Antibody Fv design against phage baseplate assembly protein V

The target was phage baseplate assembly protein V from Pseudomonadota, possibly a single domain of it. The site comprised a largely hydrophobic loop, neighboring strands and a few acidic residues at the edges.

Target sequence: MSAAPFFGKYRGTVVNNIDPLQIGRIQAMVPDVAGLIPSSWAMPCVPVAGINMGVFTVPPIGAGVWMEFERGDPDYPIWVGGYWGSAAETPLLAHAVPPGL

Starting Fv: VH: EVKLVESGGGLVKPGGSLKLSCAASGFDFLASASSWVRQTPEKRLEWVATIFPGNDAAYSLDSVKGRFTFFRDNARNTLYLQMSSLRSEDTAMYFCSRKDFATFDTYWGQGTLVTVSS VL: DVLMTQTPLSLPVGLGDQASISCRSSQSLVFGNFPNNLEWYLQKPGQSPKLLIYKASNRASGVPDRFSGSGSGTDFTLKISRVEAEDLGVYYCFQTLHTPSTFGGGTKLEIK

Here is the predicted structure of the unmutated complex.
């Protein structure tokens, strides 16, 4: 490697989710790794995948994502899950009080 | 038409507080990185902070951490900078700036002047 | 923090002349497959800065082709092939790789 490895999870923000290869890749801003530049296309880490089988979800632009790097190499990013930046971003039903009393 | 308008600048004594606003129109706040950049009286530019959509934490200069708080109101498409414990070195024209992730188009407001003096 | 050094500080030119502005960084602006993480801005008198060049050599939308950027690693150059009156102002380089992101000290392009 020509640079220090980046192990563990890093916070990212999705900036491009139109993967020309159509395999669920995204680009993210990962400031703790690379200042103000977008990442390479990050491979999805999905719960399951196989030939014509699996979970295919793509986070929207602006979504928080957890980023990892294959063997710590910043040229090979993986997006591995989402996060919310505040309570206001969470689904409304996560905070719902049961109706109709 | 994309437009950014800063406001809230003024004269304040050291140790004082100000709240700056940056109102945006003509583009999607969630599709952009938002930054505060200041220009000193000597015309030097200094990046202060960047706030990304989907992330409450701002990436900022160490010298403003604990003194400046950055937040946004997505419904009003407005970015805020709450300044406290102001020092003379914080005297500058404060610009907000937004960069479109898809096109790299970058937009700046006109700036709002903050003067910190006795 | 990454120090960005611009030369010259002031550049007097005649209209129609070529202008060349240098920017050097104290650390490499290469990151993996993303070389040249540098931007150029122009601030005209009484205005806010405007992006001219991103990734060292790409012209921003609406920027005339007389502007060209070059360089890599730590050494970068902005050239204006034929200076027009609208090109006058202060030019800043800006590195986007290392947090905190930092500007150069500026180069004032002015009439001879």
């Amino acid at each position: 490697m020509s640079a220090a490895p980046f192990f563990g999870k890093y916070r990212g923000t999705v900036v491009n989710n139109i993967d020309p290869l159509q395999i669920g890749r995204i680009q993210a801003m990962v400031p703790d790794v690379a200042g103000l530049i977008p990442s390479s296309w990050a491979m999805p880490c999905v719960p399951v995948a196989g030939i014509n089988m699996g979970v295919f979800t793509v986070p929207p632009i602006g979504a928080g994502v957890w980023m990892e790097f294959e063997r710590g190499d910043p040229d090979y990013p993986i997006w591995v899950g989402g996060y919310w930046g505040s309570a206001a971003e969470t689904p409304l039903l996560a905070h719902a009080v049961p109706p109709g009393l | 038409e994309v437009k950014l308008v800063e406001s809230g600048g003024g004269l304040v004594k050291p140790g004082g507080s100000l709240k700056l606003s940056c109102a945006a129109s003509g583009f999607d706040f969630l599709a952009s990185a938002s930054s505060w950049v200041r220009q000193t009286p000597e015309k030097r530019l200094e990046w202060v902070a960047t706030i990304f959509p989907g992330n409450d934490a701002a990436y900022s200069l160490d010298s403003v951490k604990g003194r400046f708080t950055f937040f946004r109101d997505n419904a009003r498409n407005t970015l805020y900078l709450q300044m406290s414990s102001l020092r003379s070195e914080d005297t500058a024209m404060y610009f907000c700036s937004r960069k479109d992730f898809a096109t790299f188009d970058t937009y700046w407001g006109q700036g709002t002047l903050v003067t910190v003096s006795s | 923090d990454v120090l960005m050094t611009q030369t010259p500080l002031s550049l007097p030119v005649g209209l129609g002349d070529q202008a060349s502005i240098s920017c050097r960084s104290s650390q490499s602006l290469v990151f993996g497959n993303f070389p040249n993480n540098l931007e150029w801005y122009l601030q005209k008198p009484g205005q806010s800065p405007k992006l001219l060049i991103y990734k060292a050599s790409n012209r921003a939308s609406g920027v005339p082709d007389r502007f060209s950027g070059s360089g890599s690693g730590t050494d970068f150059t902005l050239k204006i092939s034929r200076v027009e009156a609208e090109d006058l102002g202060v030019y800043y380089c800006f590195q986007t790789l290392h947090t905190p992101s930092t500007f150069g000290g500026g180069t004032k392009l002015e009439i001879k």

Residues were numbered sequentially along each chain, not by an antibody scheme. All structures and outcomes came from computational prediction and may differ from real binding. In the starting model, VL lay along the target loop from Ala34 to Ser40, while CDR-H2 and CDR-H3 of VH covered target Thr13, Val15 and Met29. Each trial was made on the baseline, the best design up to that point.

In trial 1, VL Asn37 to Tyr was predicted to stabilize the complex. The asparagine, in CDR-L1, had packed against target Ile37 alone, whereas the tyrosine also reached Pro38. An aromatic ring probably covered this nonpolar stretch better than a short amide. VH Phe101 also gained contact with target Pro38, and the edit entered the baseline.

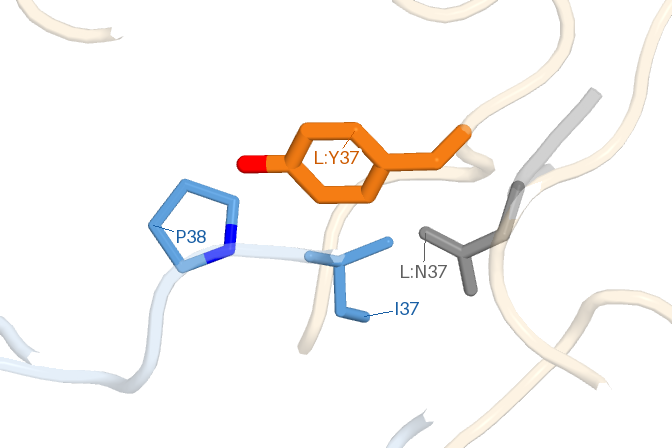
VL Asn37 to Tyr beside target Ile37 and Pro38, with the old side chain in gray, the new one in orange and target residues in blue. The close-ups each come from a single predicted structure, whose polar contacts are dashed; the discussion ignores those that don't recur across predictions.

Trial 2 combined VH Gly54 to Leu with VL Gly32 to Lys, and predicted affinity fell. The leucine packed against target Gly62, Ala63 and Glu89 but lost the glycine's backbone hydrogen bond to Gly62. The lysine formed a salt bridge with target Asp73, while neighboring VL Phe31 lost target Phe6 and Val33. Either edit may have disturbed its loop, and neither was kept.

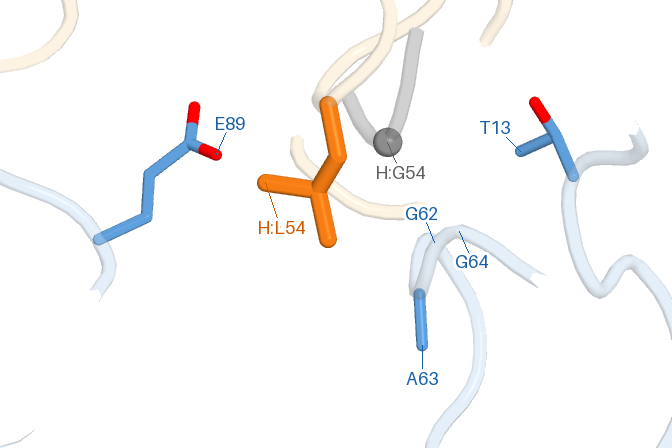
VH Gly54 to Leu with target Thr13, Gly62, Ala63, Gly64 and Glu89.

Trial 3 paired VH Pro53 to Gln with VH Phe101 to Tyr, for a predicted gain. The glutamine only grazed target Ile61 and Gly62, and the tyrosine, in CDR-H3, preserved the ring's packing on target Val15, Met29 and Pro38. VH Asn55 and Asp56 gained hydrogen bonds to target Gly62, Ser86 and Glu89, although VH Arg72 lost its salt bridge with Glu89. Both edits were carried forward, their separate contributions unresolved.

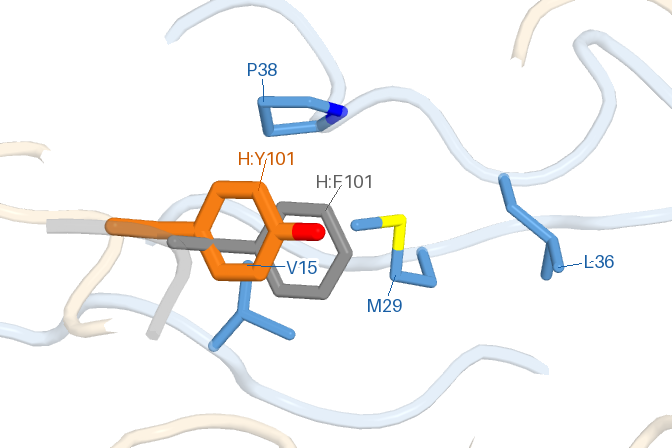
VH Phe101 to Tyr with target Val15, Met29, Leu36 and Pro38.

In trial 4, VH Ala57 to Ser together with VH Ala102 to Tyr ranked lower than the baseline. The tyrosine packed against target Asn16 and Ile18, while the serine gave up a marginal contact with target Thr13. The newly acquired hydrogen bonds of VH Asn55 and Asp56 disappeared, which may have outweighed the added packing.

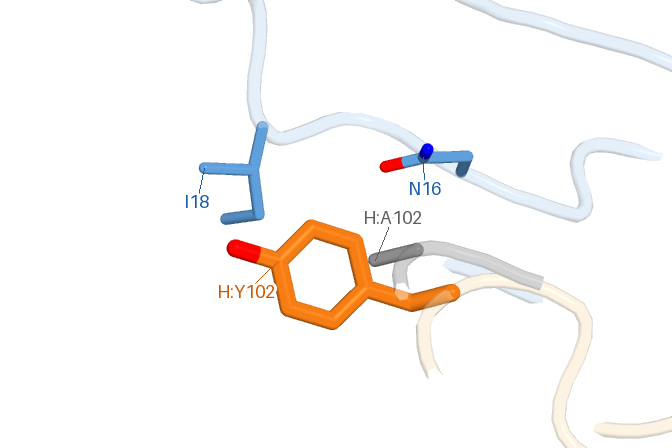
VH Ala102 to Tyr with target Asn16 and Ile18.

VH Ser34 to Met, in trial 5, was predicted to be deleterious. Neither residue made steady contact with the target from this CDR-H1 position. VH Asn55 and Asp56 nevertheless lost hydrogen bonds to target Gly62 and Glu89, suggesting that the larger side chain acted indirectly by shifting CDR-H2.

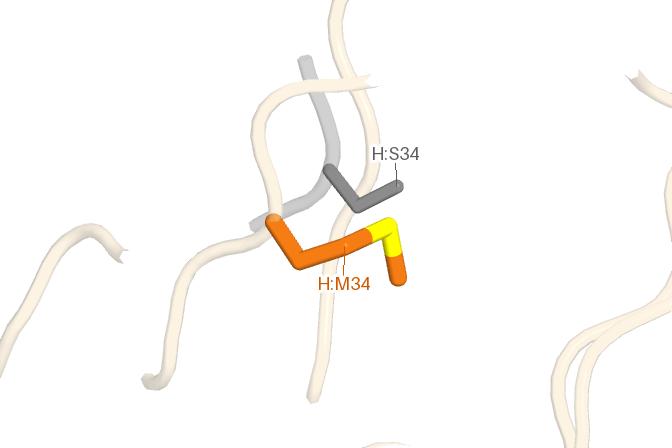
VH Ser34 to Met, with no target residue close enough to be drawn.

Trial 6 changed VL Ser101 to Pro and was predicted to be neutral. The proline packed against target Leu36, which the serine had only brushed, but VL Thr96 lost its packing on the same residue. One contact apparently replaced another, and the baseline stayed.

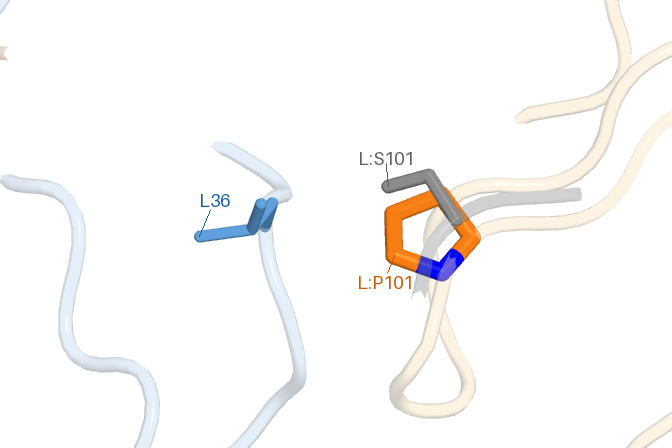
VL Ser101 to Pro beside target Leu36.

Trial 7 introduced VL Phe31 to Trp and VL Tyr37 to Thr, and predicted affinity fell sharply. The phenylalanine had rested among target Phe6, Val33, Ala34 and Pro74, and the tyrosine on Ile37 and Pro38. The variant could not be placed reliably on the target, so its contacts were unknown. Crowding by tryptophan and lost coverage with threonine were both plausible causes.

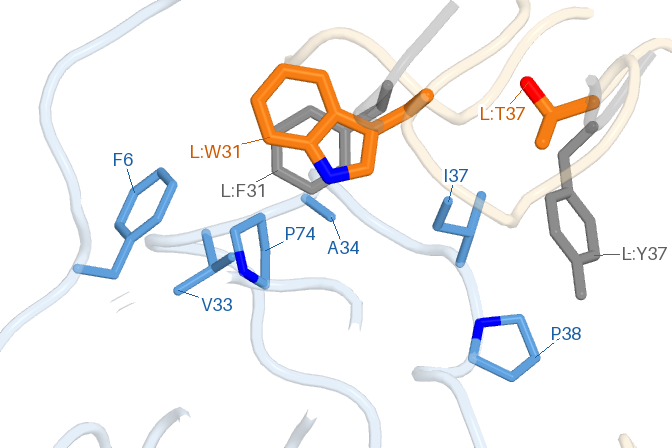
VL Phe31 to Trp and VL Tyr37 to Thr with target Phe6, Val33, Ala34, Ile37, Pro38 and Pro74.

In trial 8, VH Asn55 to Gly with VL Phe34 to Gly produced a large predicted loss. VH position 55 traded its hydrogen bonds to target Gly62 for a backbone bond to Glu89, and VH Asp56 lost its hydrogen bonds. Removing the VL ring abolished its packing on target Ile37, Ser39, Pro74 and Asp75. That lost surface was a likely contributor, although the edits were not tested separately.

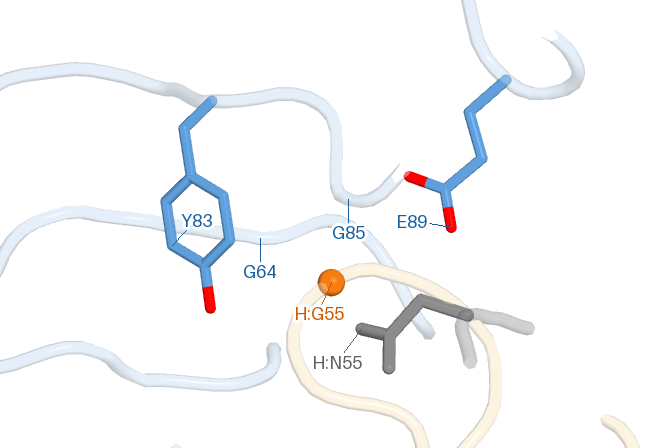
VH Asn55 to Gly with target Gly64, Tyr83, Gly85 and Glu89, the old binder superimposed on the new pose.

VL Thr99 to Leu, in trial 9, left predicted affinity essentially unchanged. The leucine turned a glancing contact with target Gly35 and Leu36 into packing, while VL Phe34 lost target Pro74. Extra hydrophobic bulk at this CDR-L3 position appeared to offer no net advantage and was not retained.

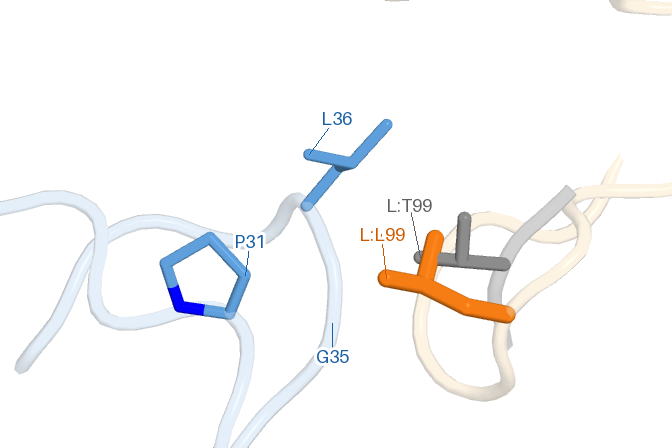
VL Thr99 to Leu with target Pro31, Gly35 and Leu36.

Trial 10 combined VL Asn33 to Val with VL Leu97 to Ile and was predicted to destabilize the complex severely. Valine kept the backbone hydrogen bond to target Asp75 but could not supply the side-chain one. Isoleucine kept target Ile37 and gained a backbone bond to Gly35, but lost Ala34. VL Phe34 also came away from target Pro74 and Asp75. A nonpolar group beside a carboxylate, or branching close to the backbone at either position, may have been responsible.

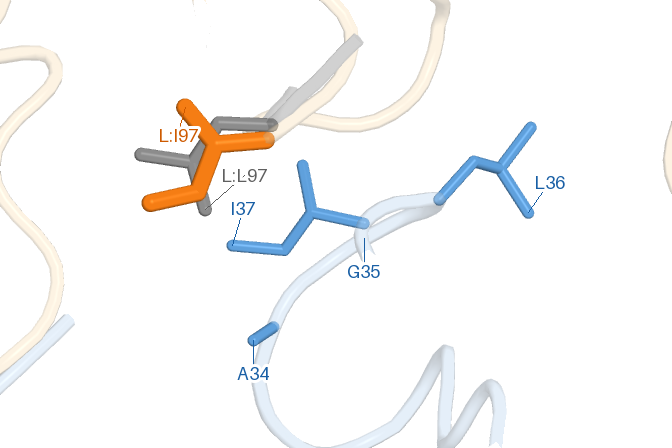
VL Leu97 to Ile with target Ala34, Gly35, Leu36 and Ile37.

In trial 11, VH Phe52 to Leu with VH Gln53 to Pro was predicted to be beneficial. The smaller leucine held target Thr13 and Met29 but released Val15 and Leu36. The restored proline packed against target Thr13, Val15, Ile61 and Gly62, more extensively than it had beside phenylalanine. The pair may have fitted the strands more closely, offsetting the hydrogen bonds lost by VH Asn55 and Asp56. This design became the baseline.

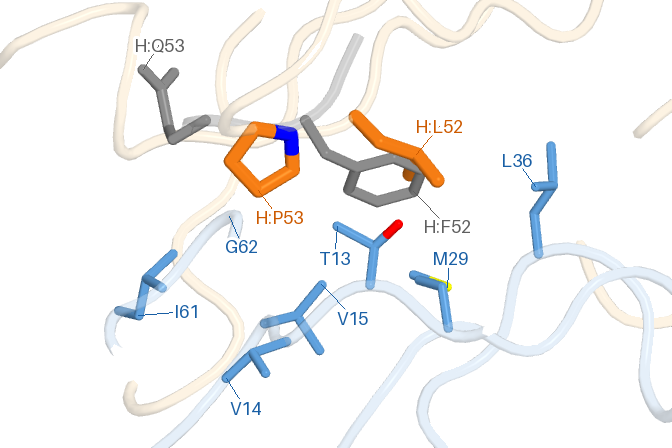
VH Phe52 to Leu and VH Gln53 to Pro with target Thr13, Val14, Val15, Met29, Leu36, Ile61 and Gly62.

Trial 12 tested VH Asn55 to Arg with VL Thr99 to Leu and ranked about level with the baseline. Where the asparagine now made only faint contacts, arginine packed on target Thr13, hydrogen-bonded to Gly62 and Tyr83, and formed a salt bridge with Glu89. The leucine again packed on target Gly35 and Leu36. The added contacts brought no evident benefit, perhaps because burying and ordering an arginine carries a cost.

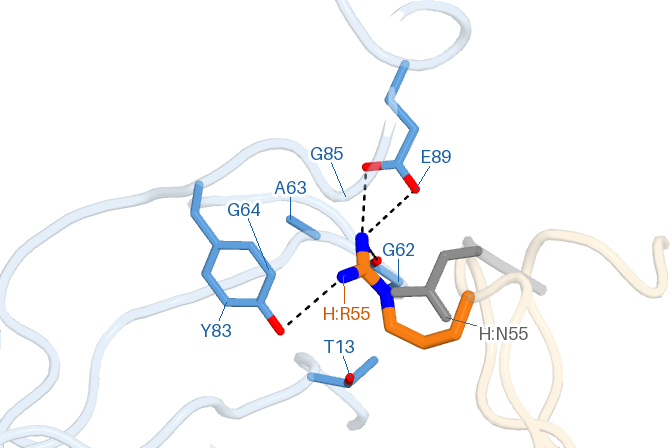
VH Asn55 to Arg with target Thr13, Gly62, Ala63, Gly64, Tyr83, Gly85 and Glu89.

In trial 13, VH Asn55 to Arg with VL Thr96 to Ala was predicted to be neutral. The arginine made the same contacts as before. Alanine preserved the backbone hydrogen bond to target Leu36 and packed against it, suggesting that this position worked mainly through its backbone. Neither edit was adopted.

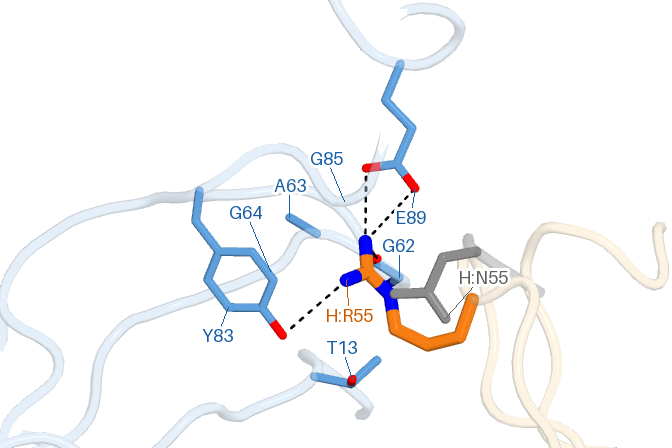
VH Asn55 to Arg near target Thr13, Gly62, Tyr83 and Glu89.

Trial 14 paired VH Gly54 to Ile with VL Tyr37 to Arg, giving a predicted loss. The isoleucine, unlike the glycine, packed broadly on target Thr13, Gly64, Tyr83, Trp84, Gly85 and Glu89. However, VH Leu52 lost target Thr13 and Met29, and VH Pro53 lost Val15, as though the added bulk had displaced CDR-H2. The arginine kept target Ile37 but not Pro38, which could also have contributed.

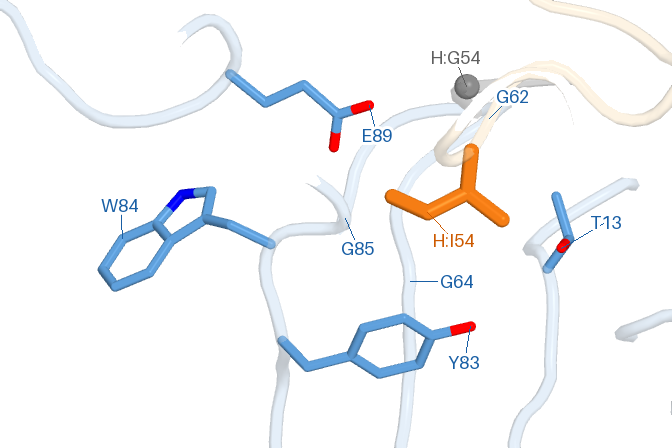
VH Gly54 to Ile with target Thr13, Gly62, Gly64, Tyr83, Trp84, Gly85 and Glu89, the old binder superimposed on the new pose.

With VH Leu52 to Ser in trial 15, predicted affinity dropped steeply. The leucine had covered target Thr13 and Met29, and the model found no dependable binding arrangement for the variant. Since both phenylalanine and leucine had served here, serine was probably too small and polar for this patch.

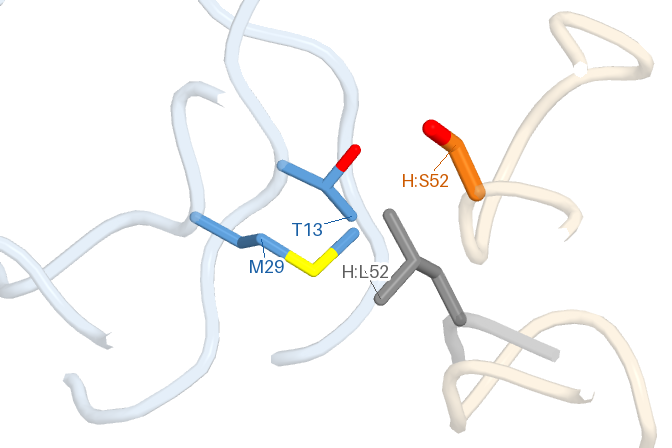
VH Leu52 to Ser with target Thr13 and Met29.

In trial 16, VL Asn33 to Ser caused no appreciable change in predicted affinity, and the baseline stood. Serine lost the packing on target Asp75 but kept both the backbone and side-chain hydrogen bonds. Hydrogen bonding therefore seemed to matter more here than size.

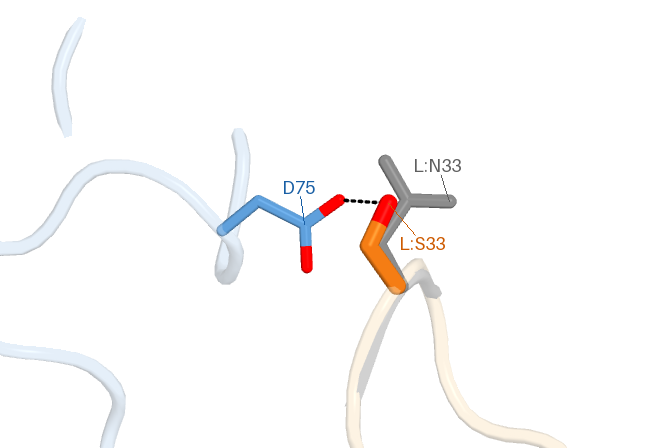
VL Asn33 to Ser beside target Asp75.

The best design was that of trial 11, which ranked far higher than the start, with an interface predicted at moderate confidence. It carried VH Phe52 to Leu, VH Phe101 to Tyr and VL Asn37 to Tyr, with VH position 53 back at its original proline.

Final Fv: VH: EVKLVESGGGLVKPGGSLKLSCAASGFDFLASASSWVRQTPEKRLEWVATILPGNDAAYSLDSVKGRFTFFRDNARNTLYLQMSSLRSEDTAMYFCSRKDYATFDTYWGQGTLVTVSS VL: DVLMTQTPLSLPVGLGDQASISCRSSQSLVFGNFPNYLEWYLQKPGQSPKLLIYKASNRASGVPDRFSGSGSGTDFTLKISRVEAEDLGVYYCFQTLHTPSTFGGGTKLEIK

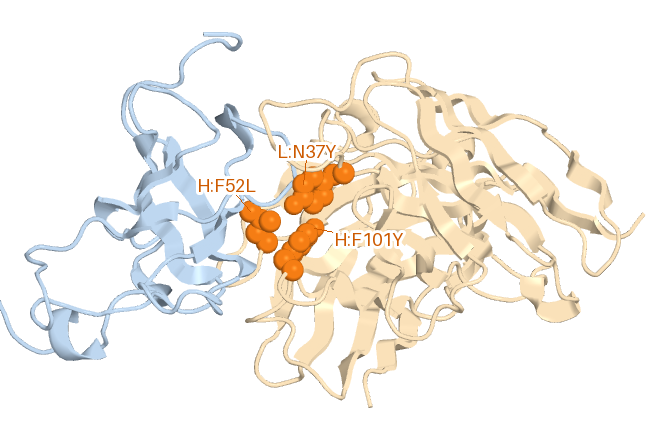
The whole final complex, with the target in pale blue, the binder in pale orange and side chains that differ from the start as orange spheres.

Overall, the predictions favored hydrophobic coverage of the target's strands and loop. On the strands, this meant a sizeable nonpolar residue at VH 52 against target Thr13 and Met29, proline at VH 53 when paired with that leucine, and an aromatic ring at VH 101 over target Val15, Met29 and Pro38. Along the loop, the favored designs placed VL Tyr37 on target Ile37 and Pro38, and retained VL Phe31, Phe34 and Leu97 around target Ala34, Ile37 and Pro74. Target Leu36 was held by VH Trp47, VH Tyr59 and the backbone of VL 96, while target Asp75 appeared to suit a small hydrogen-bond donor at VL 33.

The predictions argued against serine at VH 52 and methionine at VH 34. On the less direct evidence of paired edits, they also disfavored bulk at VH 54, replacement of the CDR-L1 aromatic residues, and combining β-branched nonpolar residues at VL 33 and 97. Extra packing around target Leu36 and a salt bridge from VH 55 to target Glu89 gave no predicted gain.